A binder for this site on the DUF1684 domain-containing protein from Flavobacteriaceae faces a mixed chemical problem: aromatic rings and leucines, which invite burial, share the surface with acidic and basic side chains, which are costly to take out of water. Our candidate is a nanobody. Every structure here is predicted, and every effect is computed from the modelled interface rather than measured.

The target: MKHFFAFLFCFPLVSFAQNNLETTQKYQTELITFYNNSETTPLDEEEQKSFKGITFFDLDEKYIVEAELELLKNQKPFLMPSTGKIQQEYKKYGILHFQIDGQKLQLVVYQNIALSKRKGLEKHLFLPFYDLTSGETTYGGGRYLDVQIPESNKMIIDFNQAYNPYCAYSARYSCPITPEENFLDIEIKAGVTYPKDEI

The starting nanobody: QVQLVETGGGLVQPGGSLRLSCAASGFTFSKHTMGWARQVPGKGLEWVSYIDYDGDAYYQDSVKGRFTISRDNAKSTVYLQMNSLKPEDTAVYYCATENRFPISSYGGDSWGQGTQVTVSS

Backbone model:
């Protein structure tokens, strides 16, 4: 049996228990490494010259929230608006209900139809959002989160793991445009930032 | 840095065959999953096939038994042999290098410019 399979057994146990600061810090380090490594970066040489690196707000447990998932039934696939030529089909999977500082909030979470047919991605959900930091301290087009279909009607949203679309750094990508319904009327001071001097 | 160039598209009759090629550069080809996706104008992108760095191949149901993906790491090239072509295979075919980190960001430029495949009598 290959060592790769033993690693997979360990990973699911940690990932499914809960998000914690160690897991979030590891994710953030991996994102920085991903962009800085010439073999993995989504940026070409010209884009790398102006790239200032990936930076984050300080980790804040306030932005690790438990959401209640309200499943949406009978949703039709639709073409999500995109910044470029390539469009992908999504369906609305559910509505996530949560609170931050006593304020009730909600986000629609989407399932990418093509990804849902890929081995290992059957449970992947796409969670785009924008908030009062968008266009100020974070990317004006909003930010993304990757989440998974939960075993129950509860899901952890860790906004400290929010990342930018590649389109924040490159005009060469076709990125889903965050739907207007996914606006949070608060400042989400967690996850990736967008330094002013890059604008 | 990542560059993907598809070739081999064209017009073919139903039941015919085509072989698509994708020349890749700007990354360590042998360490990446490579794949093919297609898009009909006005419809969503769909995955057709992918091949892991270990050489394991995967296919969507509608092409199993008709399409074969392969890779040549020495040439940094991925291929799609398409046999028994049907009118519903008509699309722009894109080569891709799949990077699942972050998962929702792997579209766009990790795709080539595309090559048109038209299956029509």
């Amino acid at each position: 049996m290959k060592h790769f399979f033993a690693f997979l057994f360990c990973f699911p146990l940690v990932s499914f228990a809960q998000n914690n600061l160690e897991t979030t810090q590891k994710y953030q380090t991996e994102l920085i490494t991903f962009y800085n490594n010439s073999e993995t970066t989504p940026l070409d040489e010209e884009e790398q010259k102006s790239f200032k690196g990936i930076t984050f707000f300080d980790l804040d447990e306030k932005y690790i929230v438990e959401a209640e998932l309200e499943l949406l039934k009978n949703q039709k696939p639709f073409l999500m608006p995109s910044t470029g030529k390539i469009q992908q089909e999504y369906k609305k999977y559910g509505i996530l209900h949560f609170q931050i500082d006593g304020q009730k909030l909600q986000l629609v979470v989407y399932q990418n139809i093509a990804l849902s047919k890929r081995k290992g991605l059957e449970k992947h959900l796409f969670l785009p959002f924008y908030d009062l930091t968008s266009g100020e301290t974070t990317y004006g087009g909003g930010r993304y989160l990757d989440v998974q279909i939960p075993e129950s009607n509860k899901m952890i949203i860790d906004f400290n793991q929010a990342y930018n679309p590649y389109c924040a750094y490159s005009a060469r990508y076709s990125c889903p445009i965050t739907p207007e319904e996914n606006f949070l009327d608060i400042e989400i001071k967690a996850g990736v930032t967008y330094p002013k001097d890059e604008i | 840095q990542v560059q993907l160039v598809e070739t081999g598209g064209g017009l073919v009759q139903p039941g015919g065959s085509l072989r698509l090629s994708c020349a890749a550069s700007g990354f360590t080809f042998s360490k990446h999953t490579m794949g093919w996706a297609r898009q009909v104008p006005g419809k969503g992108l769909e995955w057709v096939s992918y091949i892991d760095y270990d050489g394991d191949a995967y296919y969507q149901d509608s092409v199993k038994g008709r399409f074969t993906i392969s890779r040549d790491n020495a040439k940094s090239t991925v291929y799609l042999q398409m046999n028994s072509l049907k009118p519903e295979d008509t699309a722009v075919y894109y080569c891709a290098t799949e990077n699942r980190f972050p998962i929702s960001s792997y579209g766009g430029d990790s795709w080539g410019q595309g090559t048109q495949v038209t299956v029509s009598s």

Numbering is sequential along each chain, not by an antibody scheme. Edited residues always belong to the binder, and the partners they touch belong to the target.

## Trial 1: Two tryptophans

Y53W, R100V, I103W and G107T come together. In CDR3, Arg100 sits near the target's like-charged Arg118, Ile103 contacts Leu121, His124 and Asp146, and Gly107 grazes Tyr173; CDR2's Tyr53 has no steady partner. Would this variant bind less well than the starting design? Yes, the prediction is less well. No reliable pose emerges to explain why.

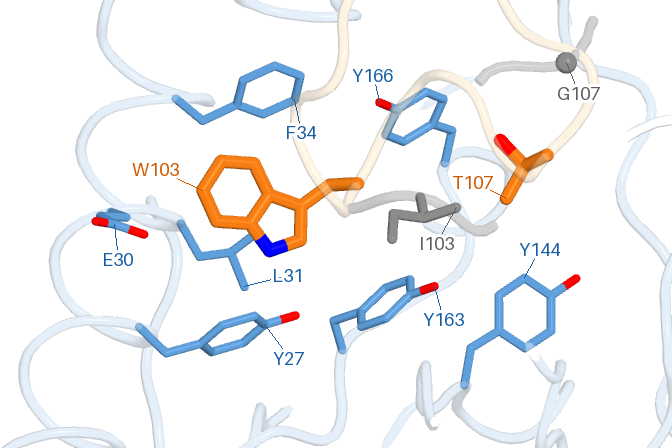
I103W and G107T overlaid on the earlier pose, with old side chains gray, new ones orange and target residues, including Phe34 and Tyr166, blue. Each close-up shows one of several predicted models, with close polar atoms joined by dashes; the description keeps to bonds found in a majority of the models.

## Trial 2: CDR1 and CDR2

H32Y in CDR1 and D56T in CDR2 replace residues with no lasting target contact. How do they change affinity? They are predicted to raise it, and both enter the running best. Tyr32 brushes Thr40, Thr56 remains unengaged, and the binder's Asp109 gains packing against Tyr166. Neither edit can be credited alone.

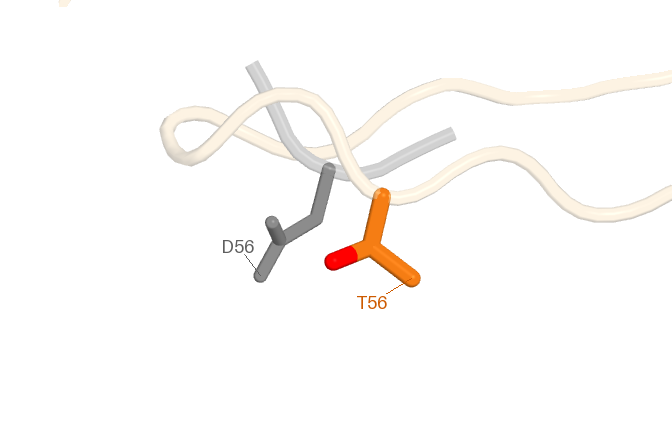
D56T, with no target residue close enough to draw.

## Trial 3: Two glycines

G26K replaces a CDR1 glycine skimming Ser38 and Glu39, and G108L a CDR3 glycine skimming Tyr173 and Ser174. Is binding enhanced? No, predicted binding is diminished. Leu108 reaches Ile86, but Lys26 finds no partner, and framework hydrogen bonds to the target's Ser38, Lys85 and Gln87 disappear, perhaps outweighing the new packing.

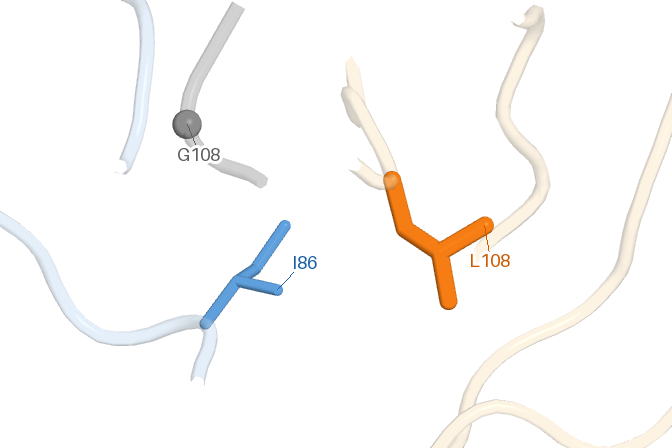
G108L and target Ile86, with the old binder overlaid on the new pose.

## Trial 4: Three rings and a glycine

F27L, Y50S, F101I and G107D span all three loops. Phe27 rests on Glu39, Tyr50 on Arg118, and Phe101 on the helical patch of target Tyr27, Glu30, Leu31 and Phe34; Gly107 grazes Ile86 and Gln88. Would this variant bind less well than the running best? Yes, far less well in the model, with no dependable pose. Removing three rings may strip too much packing.

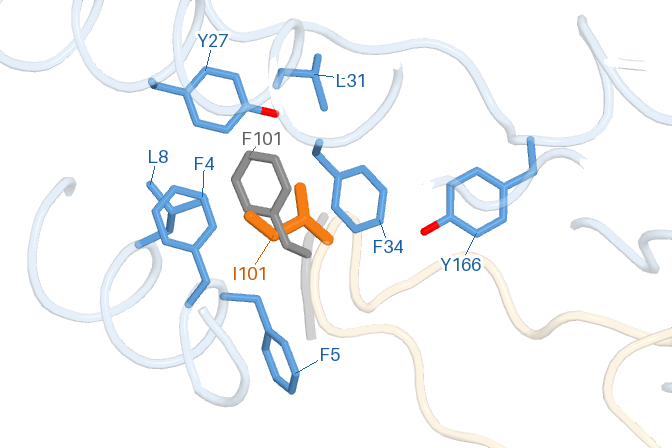
F101I with target Tyr27, Leu31, Phe34 and Tyr166.

## Trial 5: Along CDR3

R100K, S104I, G108S and S110D all fall in CDR3. Ser104 hydrogen-bonds to His124 and Asp146, Arg100 now contacts Lys119 and Leu121, and Gly108 and Ser110 brush Tyr173. What happens to affinity? It is predicted to fall. Asp110 gains a salt bridge with Arg172 and Ser108 meets Tyr166, but Lys100 disengages and Ile104 loses the serine's hydrogen bonds, possibly a greater cost.

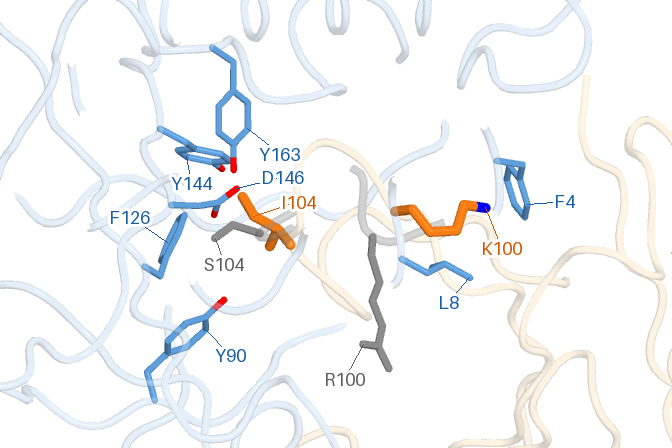
S104I and R100K with target Phe126, Asp146 and Tyr163.

## Trial 6: Histidine and glycine

Y58H changes a CDR2 ring lying against Lys119, while I103G removes a side chain against His124 and Asp146. Is binding enhanced? No, the modelled binding is greatly diminished. Both replacements only graze those partners, and the binder's Pro102 and Ser104 lose packing, suggesting that glycine loosens the loop, though Y58H may contribute.

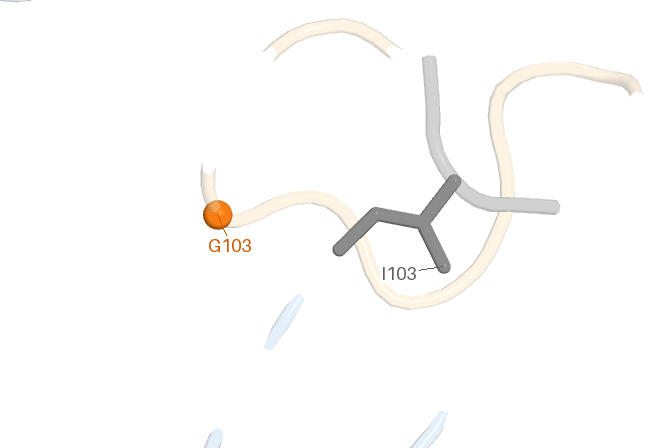
I103G, with the old binder overlaid on the new pose and no target residue near enough to draw.

## Trial 7: Two polar residues

In CDR3, N99I replaces an asparagine against Phe34, and S104H the serine bonded to His124 and Asp146. Would this variant bind less well? No, it is expected to bind about as well, and the running best stands. Ile99 touches Phe34 and Thr40, while His104 leans on Tyr163. New packing may offset the lost hydrogen bonds.

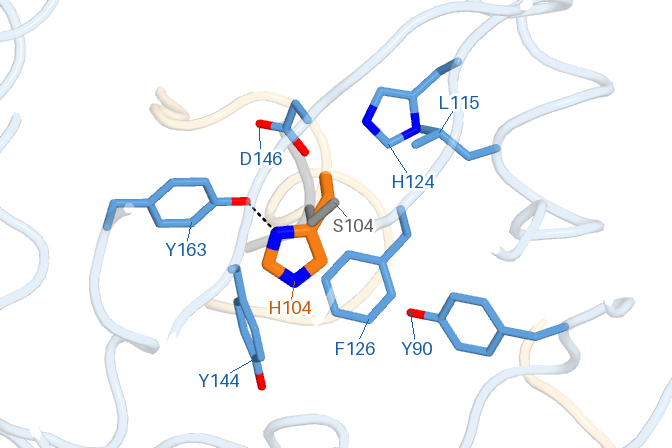
S104H with target His124, Asp146 and Tyr163.

## Trial 8: Around the proline

R100Y, P102I, S104T and D109I alter Arg100 by Leu121, Pro102 against Leu31 and Tyr163, Ser104 at Asp146, and Asp109, hydrogen-bonded to Tyr166. How does affinity respond? The computed affinity drops. Tyr100 keeps Leu121, Ile102 shifts to Phe34 and Tyr166, and Thr104 and Ile109 make only glancing contacts. Threonine loses the hydrogen bonds despite its hydroxyl, so the loop may have changed shape.

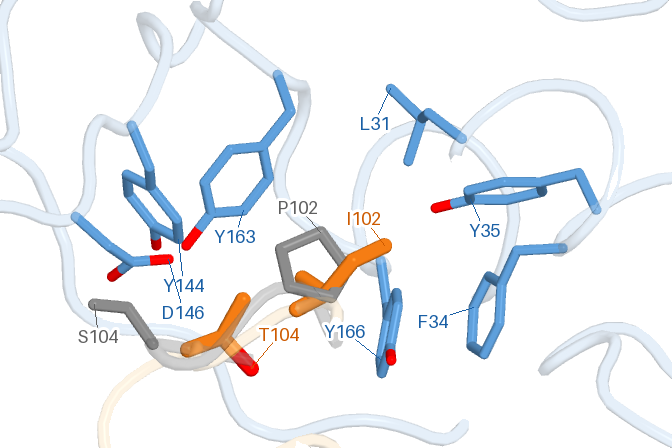
S104T and P102I with target Leu31, Phe34, Asp146 and Tyr166.

## Trial 9: Three tyrosines and a serine

Y50K, Y58W, S105T and Y106Q replace residues resting on Arg118, Lys119, Tyr166 and Leu115, respectively. Is binding enhanced? No, it is predicted to be sharply diminished. Without a trustworthy pose, repulsion between the new Lys50 and the target's Arg118 is only a guess.

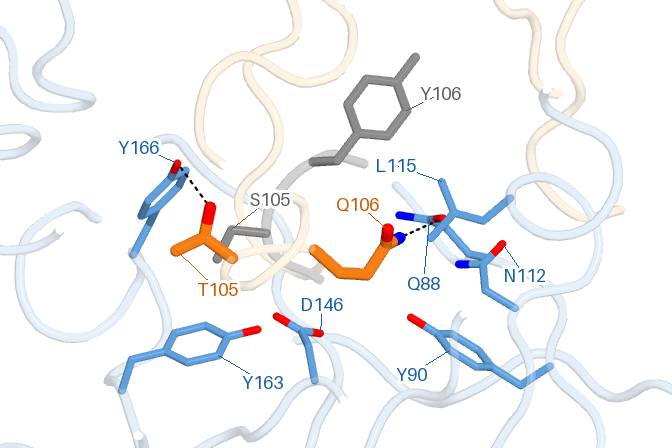
Y106Q and S105T with target Leu115, Asp146 and Tyr166.

## Trial 10: The CDR3 aromatics

N99R, F101I, Y106F and D109I change Asn99 and Phe101 on the helical patch, Tyr106 on Leu115, and Asp109 on Tyr166. Would this variant bind less well? Yes, according to the prediction. Arg99 bonds to the backbone of Thr40 and Thr41, and Phe106 moves to Tyr90 and Pro176. However, Ile101 loses target Tyr27, and neither isoleucine keeps the hydrogen bond to Tyr166, which may outweigh those gains.

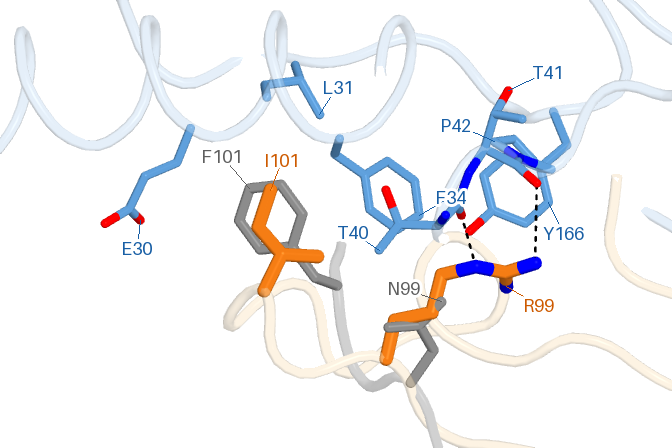
F101I and N99R with target Leu31, Phe34, Thr40 and Thr41.

## Trial 11: Two glutamines

E98Q neutralizes CDR3's salt-bridge partner for Arg118, and Y106Q replaces the ring on Leu115. Is binding enhanced? No, predicted binding is much weaker. The pose shifts, both glutamines make only faint contact, and framework Trp47 leaves Arg118. The charge pair plausibly positions the nanobody, but the missing ring could matter too.

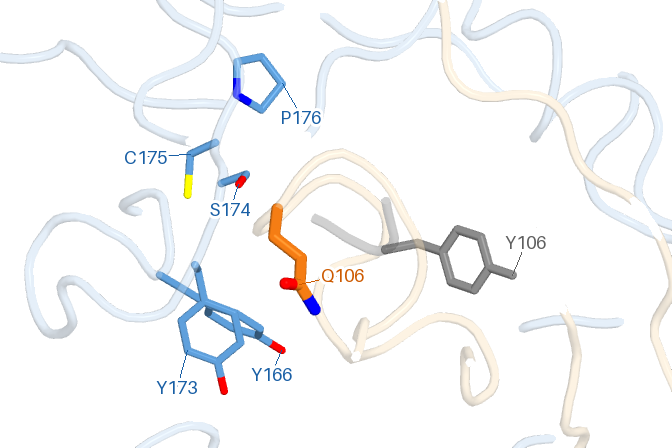
Y106Q with target Tyr173, Ser174 and Pro176, the old binder overlaid on the new pose.

## Trial 12: Charges to tyrosines

R100Y replaces the arginine near Arg118, Lys119 and Leu121, and D109Y the aspartate on Tyr166. How do they change affinity? The prediction leaves it about unchanged, and neither is kept. Tyr100 brushes Phe34 and Tyr166, while Tyr109 covers Ser174, Cys175 and Pro176. Reduced repulsion and fresh packing may balance the lost hydrogen bonds.

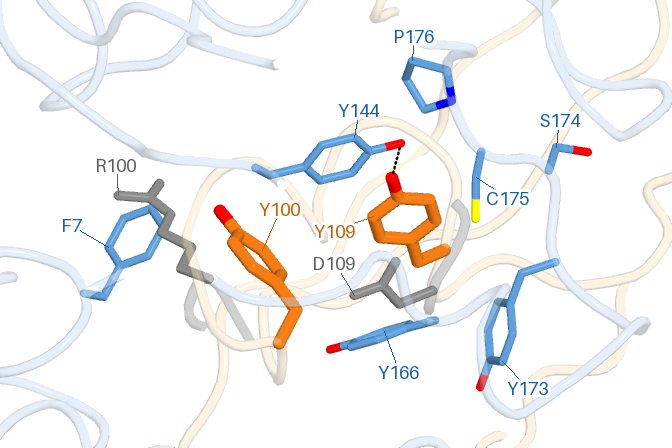
D109Y and R100Y with target Tyr166, Ser174, Cys175 and Pro176.

## Trial 13: Position 50 and three neighbours

Y50R, R100W, F101L and P102N replace two residues near Arg118 and the phenylalanine and proline against Leu31. Is binding enhanced? No, it is expected to fall steeply. The pose is uncertain, but an arginine facing Arg118 and poorer hydrophobic cover for Leu31 are both plausible causes.

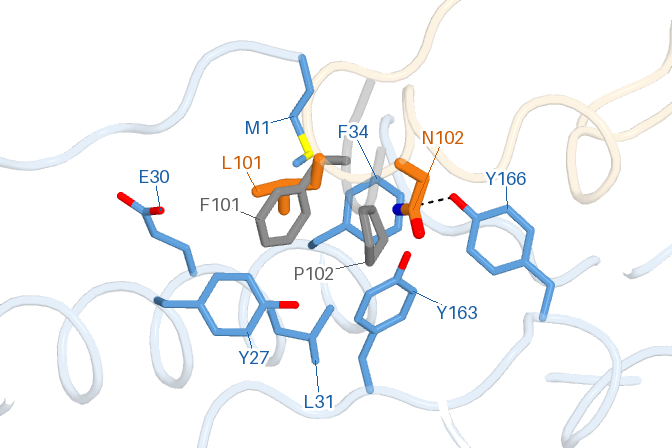
P102N and F101L with target Tyr27, Leu31, Phe34 and Tyr163.

## Trial 14: Tyrosine and histidine

R100Y again replaces the arginine by Arg118, now alongside S105H, which enlarges a serine against Tyr166. Would this variant bind less well? Yes, the modelled binding is weaker. Tyr100 hydrogen-bonds to Arg118 and His105 stays on Tyr166, while framework Gln39 loses its bond to Lys85. These contacts do not clearly explain the decline.

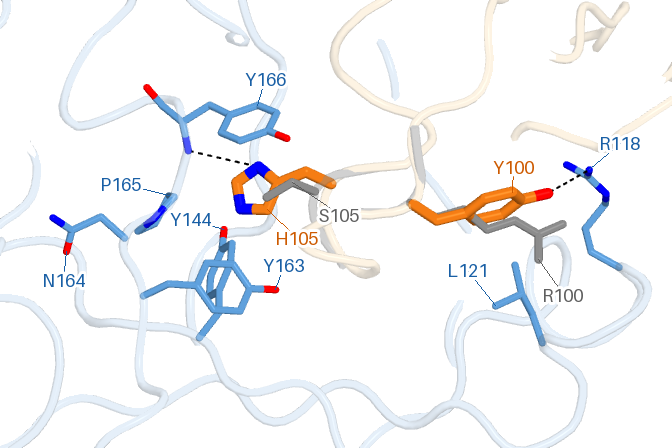
R100Y and S105H with target Arg118, Leu121 and Tyr166.

## Trial 15: Rings and bases

Y50F, N99K, F101H and Y106R alter Tyr50, bonded to the Lys119 backbone, Asn99 and Phe101 on Phe34, and Tyr106 on Leu115. What happens to affinity? It is predicted to drop greatly, and no convincing pose forms. Polar and charged replacements may suit the hydrophobic Phe34 and Leu115 poorly.

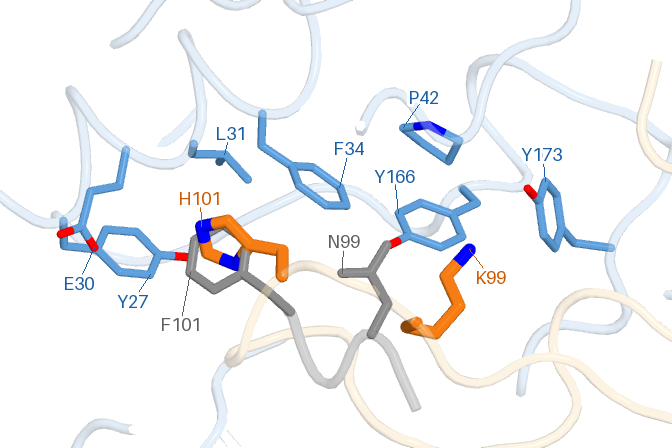
F101H and N99K with target Tyr27, Leu31, Phe34 and Tyr166.

## Trial 16: Moving an acid

F27Y, R100E, G107H and D109N change Phe27 on Glu39, Arg100 near Arg118, Gly107 beside Gln88, and Asp109 on Tyr166. Is binding enhanced? No, computed binding is diminished. The binder's Tyr27 keeps Glu39, but Glu100 and Asn109 find no steady partner. His107 reaches Tyr90, Phe126 and Pro176, perhaps displacing the binder's Ser104, which loses Phe126 and its backbone bond to Asp146.

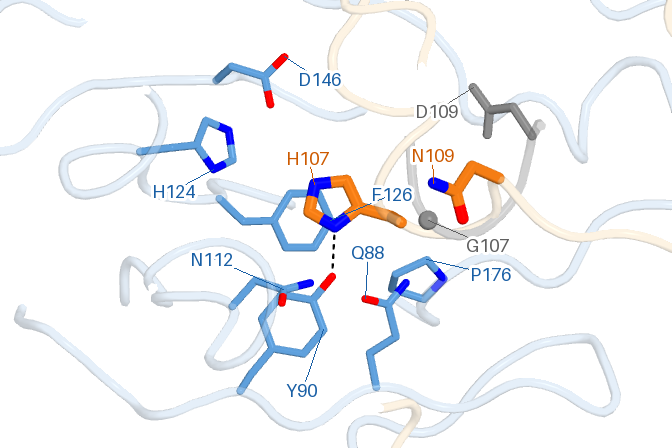
G107H and D109N with target Tyr90, Phe126, Asp146 and Pro176.

## Trial 17: Small hydroxyls

Y53T, R100T, G108T and D109S replace the unengaged Tyr53, Arg100 near Arg118, Gly108 skimming Ser174, and Asp109 on Tyr166. How do they change affinity? They are predicted to raise it, and all four join the running best. Thr108 settles against Ser174, Thr100 and Ser109 touch lightly, and Thr53 stays free. The binder's Thr28 and Asn99 gain hydrogen bonds to Glu39. Less repulsion and better loop seating may both contribute.

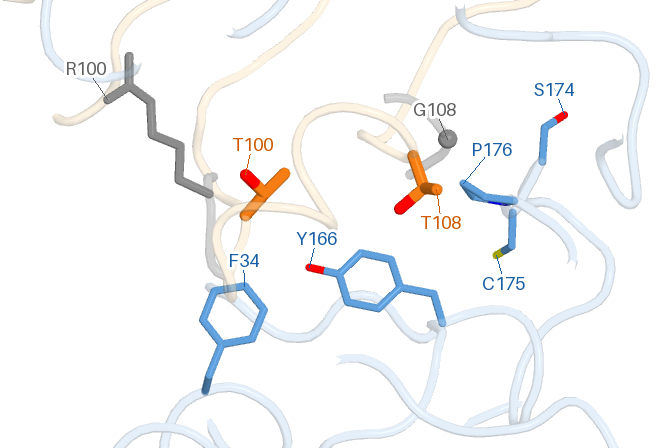
R100T and G108T with target Phe34, Tyr166 and Ser174, the old binder overlaid on the new pose.

## Trial 18: Two positive charges

Y32R replaces the tyrosine brushing Thr40, and T100K the threonine brushing Phe34 and Tyr166. Is binding enhanced? No, the prediction is far weaker binding. Arg32 grazes Thr41, Lys100 has no stable partner, and the binder's Thr28 loses its bonds to Glu39. Unpaired charges may unsettle the loops despite new contacts from the binder's Asn99.

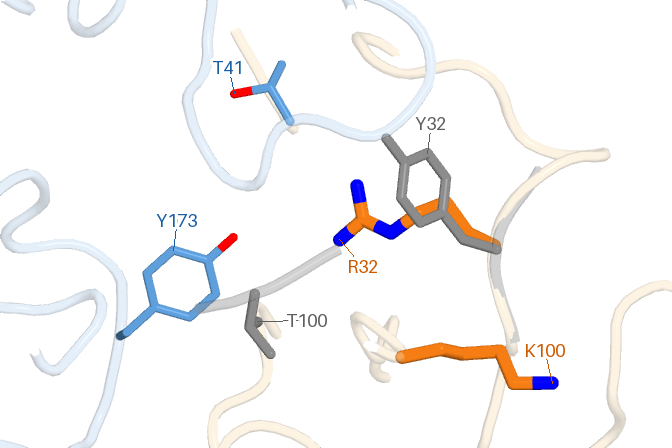
Y32R and T100K with target Thr41 and Tyr173, the old binder overlaid on the new pose.

## What the target wants

The best design comes from trial 17 and carries H32Y, Y53T, D56T, R100T, G108T and D109S. It is predicted to bind far better than the start, with moderate confidence in the interface.

Its sequence: QVQLVETGGGLVQPGGSLRLSCAASGFTFSKYTMGWARQVPGKGLEWVSYIDTDGTAYYQDSVKGRFTISRDNAKSTVYLQMNSLKPEDTAVYYCATENTFPISSYGTSSWGQGTQVTVSS

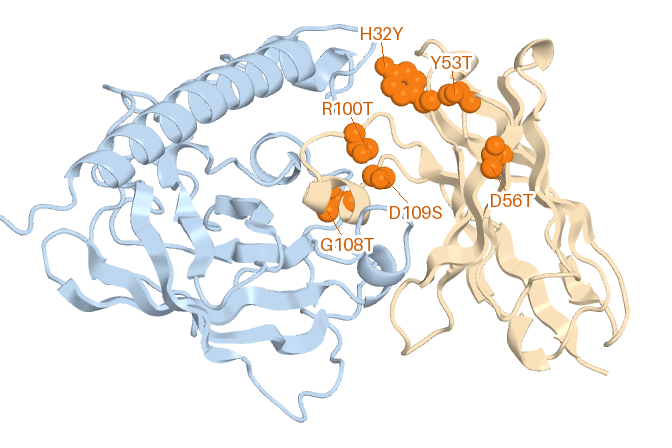
The final complex, with the target pale blue, the binder pale orange and side chains changed from the start as orange spheres.

The predictions favor keeping the centre of CDR3: aromatic Phe101 and compact Pro102 on the target's helical patch, hydrophobic Ile103 against His124, small Ser104 bonding to Asp146, Ser105 against Tyr166, and a ring at 106. Histidine at 104 is tolerated alongside N99I. Around the target's Arg118, they favor acidic Glu98 and aromatic Trp47 and Tyr50, while framework Leu45 and Trp111 cover Ile86.

At binder positions 100, 108 and 109, the favored combination is small, neutral and polar. The predictions argue against positive charge at 50 or 100, stripping out contacting rings, and glycine at 103. Since every trial combines edits, these preferences for single positions remain inferences.